Editing a nanobody against a Photorhabdus hemagglutinin repeat protein

A phenylalanine projects from one of the target's strands, an aromatic ring in a site otherwise made of aliphatic and polar residues, with a glutamate on another strand and an arginine in a bordering loop. The target is a hemagglutinin repeat-containing protein from Photorhabdus sp. CRI-LC, possibly a single domain of it, and the binder is a nanobody (VHH). Every structure and every effect on binding described here is computed, not measured.

Target sequence: MFDKSNTITLNAGHEIDVSQIKLAAQKNLTLIAGKGITARQTRLKGENIELLAREGDIRLPMGVEDSSHISASNNVQMFASNKLDLQGVLFDKANNITLNAGHEINADRVK

Starting nanobody: QVQLQESGGGLVQAGGSLRLSCAAAGRTDSIYFIGWFRQAPGKEREFVGTMSRLTGATYYADSVKGRFIISRDNAKNTVYLQMNSLKPEDTAVYYCAANTGPGFSDKSYNYWGQGTQVTVSS

Predicted complex (target, then binder):
Amino acid sequence: MFDKSNTITLNAGHEIDVSQIKLAAQKNLTLIAGKGITARQTRLKGENIELLAREGDIRLPMGVEDSSHISASNNVQMFASNKLDLQGVLFDKANNITLNAGHEINADRVK
Amino acid sequence: QVQLQESGGGLVQAGGSLRLSCAAAGRTDSIYFIGWFRQAPGKEREFVGTMSRLTGATYYADSVKGRFIISRDNAKNTVYLQMNSLKPEDTAVYYCAANTGPGFSDKSYNYWGQGTQVTVSS
């Protein structure tokens, strides 16, 4: 938990696979994976929130009773080389949300 | 609509350092990432590293991780590639490129500089 840091960066050579965690930065929150990112029922907070998957997908699956929440005071960017798959994701207060995928964006029950 | 100009290439001995510059002009507000690529003779062009315009976060290919550092000067719209502990296999033409989307693959880099030669002698 790094909720008092100015910037939080998670950078994995292969996969980022997280579940039911909270990450809160005062400024930038960035998740970078060489392959894919899966974040289940995860709460992300920051000024700018950025998810980058270089050779794979970004997946925010919906759980049985809860989903992922993304609270950015400025911008959200999600860039994947292949697919973005967002299920039941809640975006709160972002000025701009940029979703960019090389092949497919699937957004179901996104609010 | 985006113009990119590399500079700083040259000849350097193994173990040495060199800094490349990439000056961006034109509609730079459309750029999501400035990346560095390289192409050695007889090989395919390969990804070296990239920097997010939004956050400044960097990502590097495994072959250069820990040796190369991308930085920027926003006042000059310039991105730098600091290359340390250079090896003969780093010899290549180095290109900067701008990702204006869609996607986050090598094909998402739509604007390219002319390239600058880096030669690392043994």

That phenylalanine is target F79. In the starting model, binder Y32 and F33 from CDR1 and F104 from CDR3 gather around it. CDR2 lies across the polar strand surface around target E50, while binder F47, Y59, F104 and D106 meet the loop arginine, target R54. Each design is made from the best one so far, the incumbent, and is compared with it.

The first design combines F33->H and L54->P. Binder F33 rests against target L52 and F79, and binder L54 against target N48, N75 and Q77. The pair is computed to be strongly unfavorable and is dropped. No reliable pose emerges, so there are no new contacts to read. Histidine may be too polar for its hydrophobic neighbors, or proline may distort CDR2, but the two effects cannot be separated.

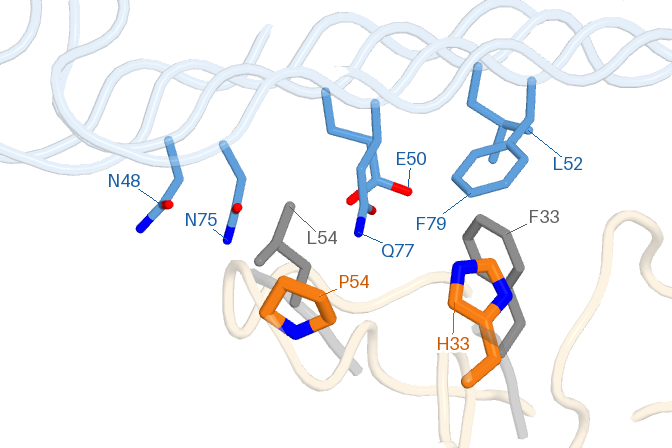
F33->H and L54->P, with old side chains in gray, new ones in orange, and target N48, E50, L52, N75, Q77 and F79 in blue. Throughout, dashed lines are the polar contacts of just the one model drawn; the text counts only contacts that most of the models share.

Next comes G103->F in CDR3, where the glycine makes a backbone hydrogen bond to target N100. This design is inferior by the score, and the start remains the incumbent. The model cannot place the variant with confidence. Glycine permits backbone angles and close approaches that other residues resist, and the loop may depend on either.

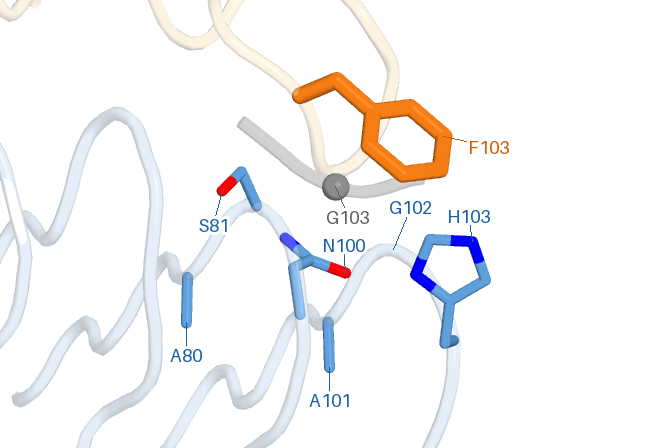
G103->F beside target A80, S81 and the stretch from N100 to H103.

F33->K and D106->S together replace the ring that touches target L52 and F79 and the CDR3 aspartate that forms a salt bridge with target R54. The result is far inferior by the score, and neither edit is kept. How the variant would sit is uncertain. Putting a charge against hydrophobic residues and removing an ion pair could each be costly.

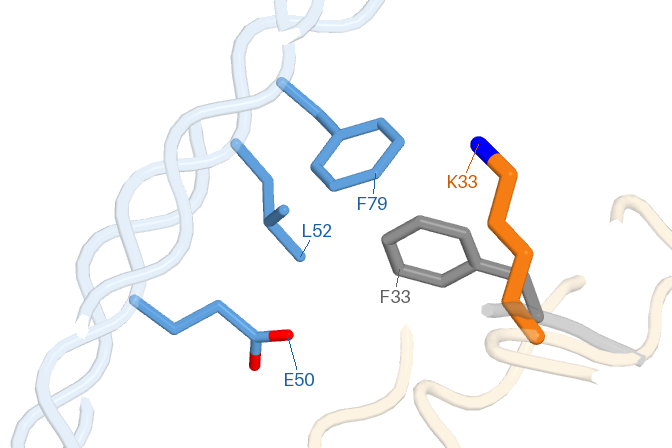
F33->K near target E50, L52 and F79, with the variant laid onto the earlier design's pose.

Y32->L changes the CDR1 tyrosine that lies against target F79 and T98. This single edit is computed to be highly unfavorable, so the tyrosine stays. With no dependable pose, the reason is only an inference: leucine is hydrophobic, but it lacks the reach and flat face that may let tyrosine cover both target residues.

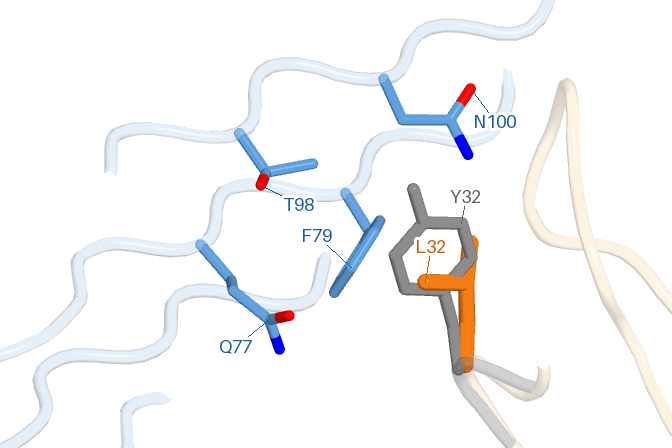
Y32->L with target Q77, F79, T98 and N100.

In CDR2, L54->E is paired with T55->E. Binder L54 contacts target N48, N75 and Q77, while T55 sits against target N28 and E50, with a backbone hydrogen bond to the former and a hydrogen bond to the latter. By the score, the design falls far below the incumbent. It yields no trustworthy pose. Added negative charge near target E50 plausibly causes repulsion, and carboxylates are expensive to strip of water, though neither edit is tested alone.

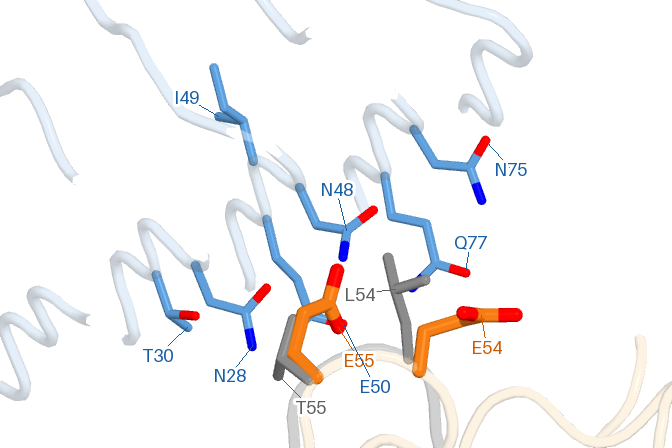
L54->E and T55->E, laid onto the earlier design's pose, near target N28, T30, N48, E50, N75 and Q77.

Another design joins Y59->W with F104->L. Binder Y59 touches target I32, G34 and R54, and binder F104 spreads over target L52, A53, R54, F79 and A80. The combination is computed to be favorable and becomes the incumbent. W59 now lies on target L52 and R54, L104 keeps only L52 and F79, and the framework residue F47 loses its contact with R54. The larger ring and the smaller leucine may share the surface around target L52 more comfortably, but the credit belongs to the pair.

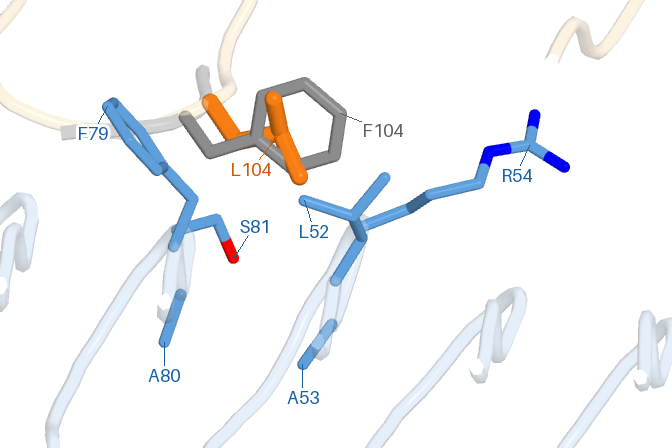
F104->L among target L52, A53, R54, F79, A80 and S81.

With W59 and L104 carried forward, F33->Y adds a hydroxyl to the ring that meets target L52 and F79. The design is inferior by the score and is set aside. Y33 retains those contacts, presses against target E50, and hydrogen-bonds to E50 and Q77, so the contacts alone do not explain the loss. Perhaps the new bonds fail to repay the cost of taking these polar groups out of water.

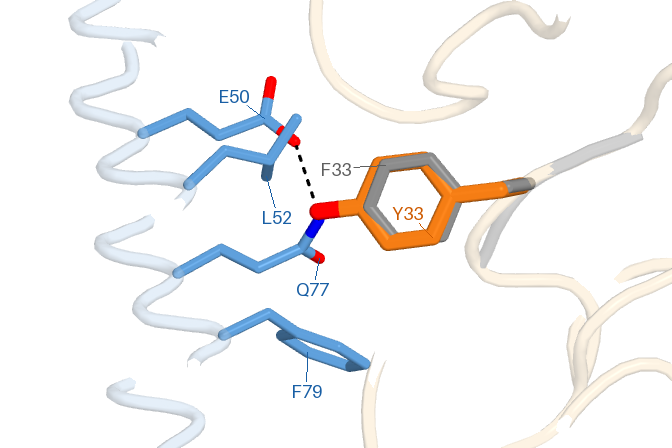
F33->Y facing target E50, L52, Q77 and F79.

F33->L and L104->F exchange the side chains of two binder positions that both touch target L52 and F79. The swap is computed to be unfavorable, leaving the incumbent in place. L33 reaches only F79, whereas the restored F104 covers target L52, A53, R54, F79, A80 and S81. The two positions appear not to be interchangeable, although either edit could be responsible.

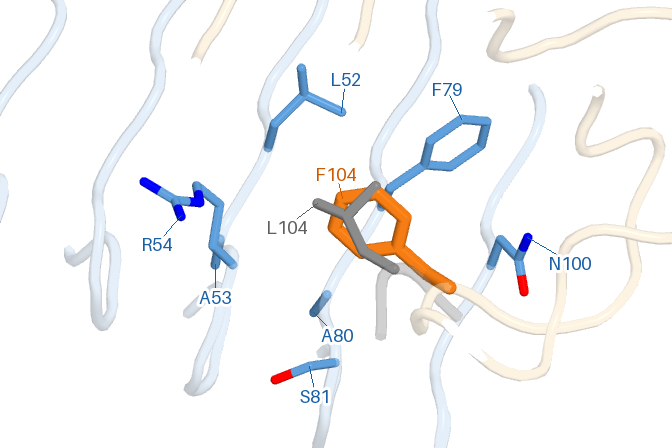
L104->F with target L52, A53, R54, F79, A80, S81 and N100.

A57->S alters a CDR2 alanine that rests on target T30. The score is essentially unchanged, and the incumbent keeps its alanine. The serine does form a hydrogen bond to T30, but this may simply replace bonds that both hydroxyls would otherwise make with water.

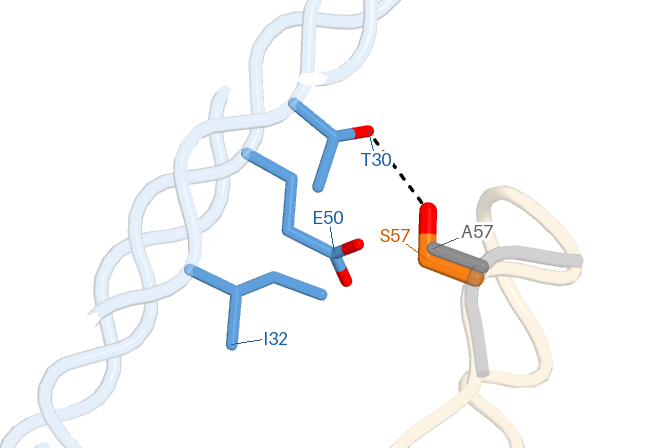
A57->S next to target T30, I32 and E50.

T55->S removes a methyl group from the threonine that both contacts and hydrogen-bonds to target N28 and E50. The edit is computed to be unfavorable and is not retained. S55 still touches N28 and bonds to E50, but the backbone bond to N28 and the packing against E50 are gone. Threonine's branch probably fills space and helps hold this part of the loop in position.

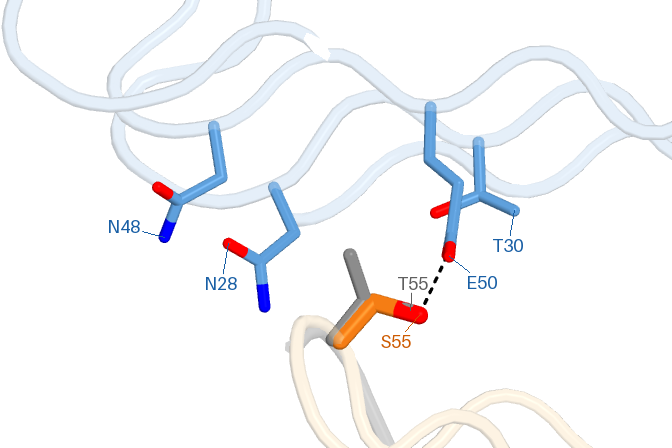
T55->S with target N28, T30, N48 and E50.

N99->L changes a CDR3 asparagine that has no consistent contact with the target. This design is superior by the score and takes over as the incumbent. L99 settles against target F79. Elsewhere in the loop, binder G101 gains a backbone hydrogen bond to target N100, and binder L104 reaches target S81. Replacing an amide with a hydrocarbon of similar size likely extends the hydrophobic cluster around F79 and seats CDR3 more snugly.

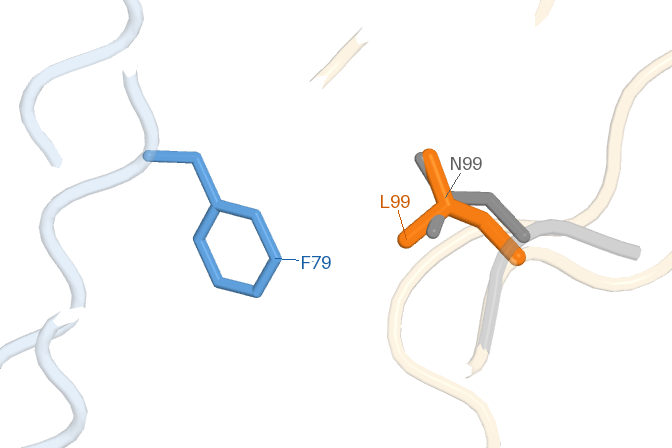
N99->L and target F79.

On the incumbent that now includes L99, G103->A adds a methyl group where the backbone bonds to target N100. The computed effect is strongly unfavorable, and glycine stays. A103 only grazes target F79, A80, A101 and G102. Neither it nor binder G101 bonds to N100, and binder L104 loses target S81. Even the smallest added side chain seems to unsettle the surrounding loop.

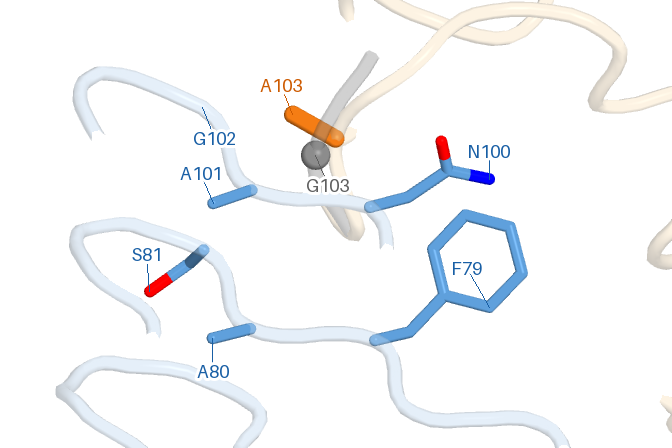
G103->A near target F79, A80, S81, N100, A101 and G102.

L54->K and G103->N are then made together, altering the leucine that lies on target N48, N75 and Q77 and the glycine bonded to target N100. The design proves far inferior by the score and is discarded. No convincing pose is found. Losing the glycine could be enough, given the earlier edits there, so the effect of the lysine remains unknown.

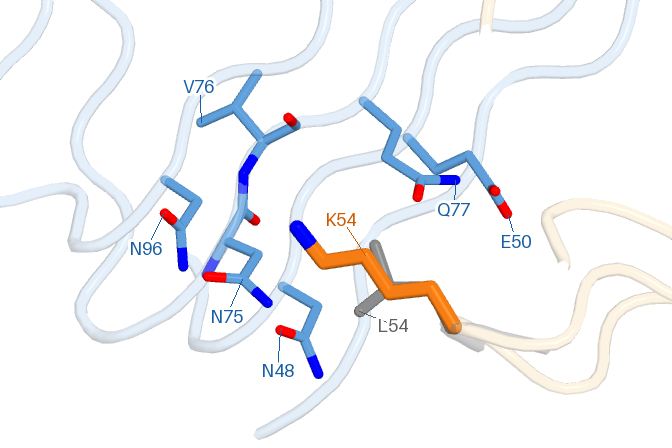
L54->K near target N48, E50, N75 and Q77, with the variant laid onto the earlier design's pose.

G103->P puts a rigid ring at the same glycine, whose backbone bonds to target N100. It is computed to be very unfavorable, and the incumbent stands. P103 merely brushes target A101 and G102, the bonds from binder positions 101 and 103 to N100 disappear, and binder L104 leaves target L52. Proline restricts the backbone and has no amide hydrogen. Since small alanine and bulky phenylalanine also lose, the likely requirement is glycine's particular backbone freedom and lack of a side chain.

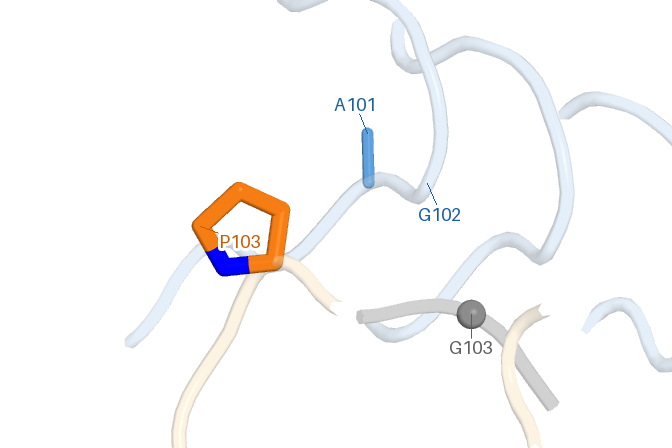
G103->P by target A101 and G102, with the old binder laid onto the new pose.

A57->T replaces an alanine that, in the present incumbent, makes only glancing contact with target T30, I32 and E50. The edit is computed to be favorable and is carried forward. T57 hydrogen-bonds to both T30 and E50 and also packs against T30. Serine made no real difference in an earlier incumbent, which suggests that a hydroxyl alone is not enough. Threonine's methyl may supply packing while orienting that hydroxyl.

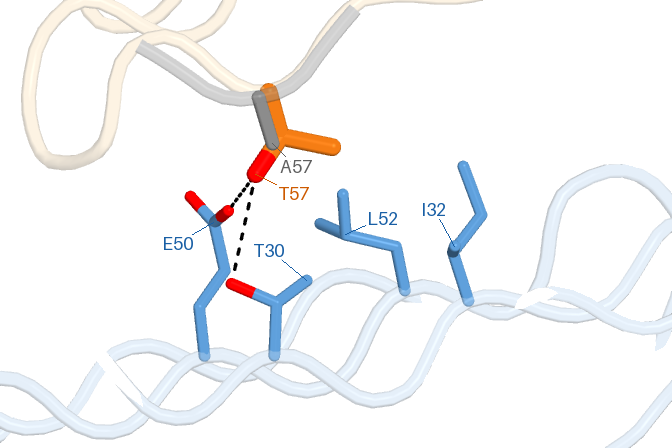
A57->T with target T30, I32, E50 and L52.

F33->L is now made by itself, replacing the ring that lies on target L52 and F79. By the score it is inferior to the incumbent. L33 holds no lasting contact with the target, and binder T57 loses its hydrogen bond to target E50. Leucine seems too short to fill the ring's place, consistent with its reduced contact in the earlier swap.

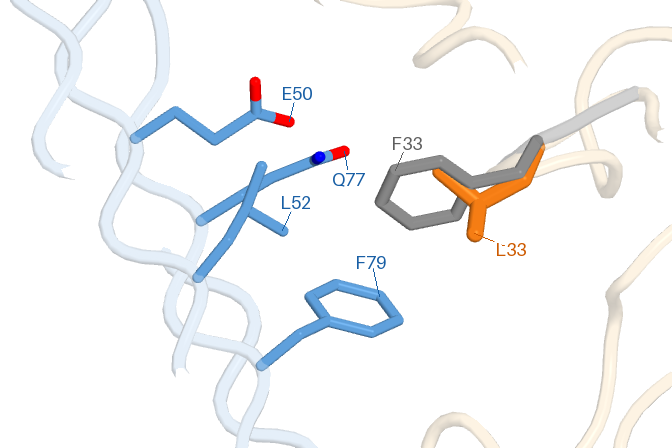
F33->L opposite target E50, L52, Q77 and F79.

The best design overall carries A57->T, Y59->W, N99->L and F104->L. It is far superior to the start by the score, and its interface is predicted with confidence.

Final nanobody: QVQLQESGGGLVQAGGSLRLSCAAAGRTDSIYFIGWFRQAPGKEREFVGTMSRLTGTTWYADSVKGRFIISRDNAKNTVYLQMNSLKPEDTAVYYCAALTGPGLSDKSYNYWGQGTQVTVSS

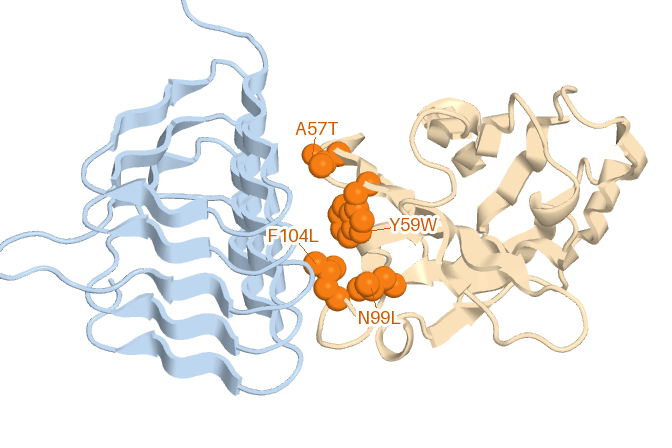
The whole final complex, with the target in pale blue, the binder in pale orange, and the side chains that differ from the start as orange spheres.

Against this target, the predictions favor a hydrophobic cluster around target F79 and L52. Binder Y32 and F33 supply aromatic rings, and leucine at 99 adds to the cover on F79. Tryptophan at 59, which in the final model lies on target I32, L52 and R54, is favored as a pair with leucine at 104. On the polar surface of target N28, T30 and E50, the predictions prefer threonines at binder 55 and 57, which combine hydrogen bonding with packing, alongside the bond from binder S52 to E50. In CDR3 they favor glycine at 103, with the backbone there and at G101 bonded to target N100.

The predictions argue against replacing G103, trading either CDR1 ring for leucine, adding a hydroxyl to F33, or trimming T55 to serine. Designs with histidine or lysine at binder 33, proline or a charge at 54, glutamate at 55, or serine at 106 also fare badly, although these edits appear only in pairs, so keeping L54 and D106 is the cautious choice. Extra contacts do not by themselves improve predicted binding: the favored side chains match both the shape and the polarity of the patch they cover.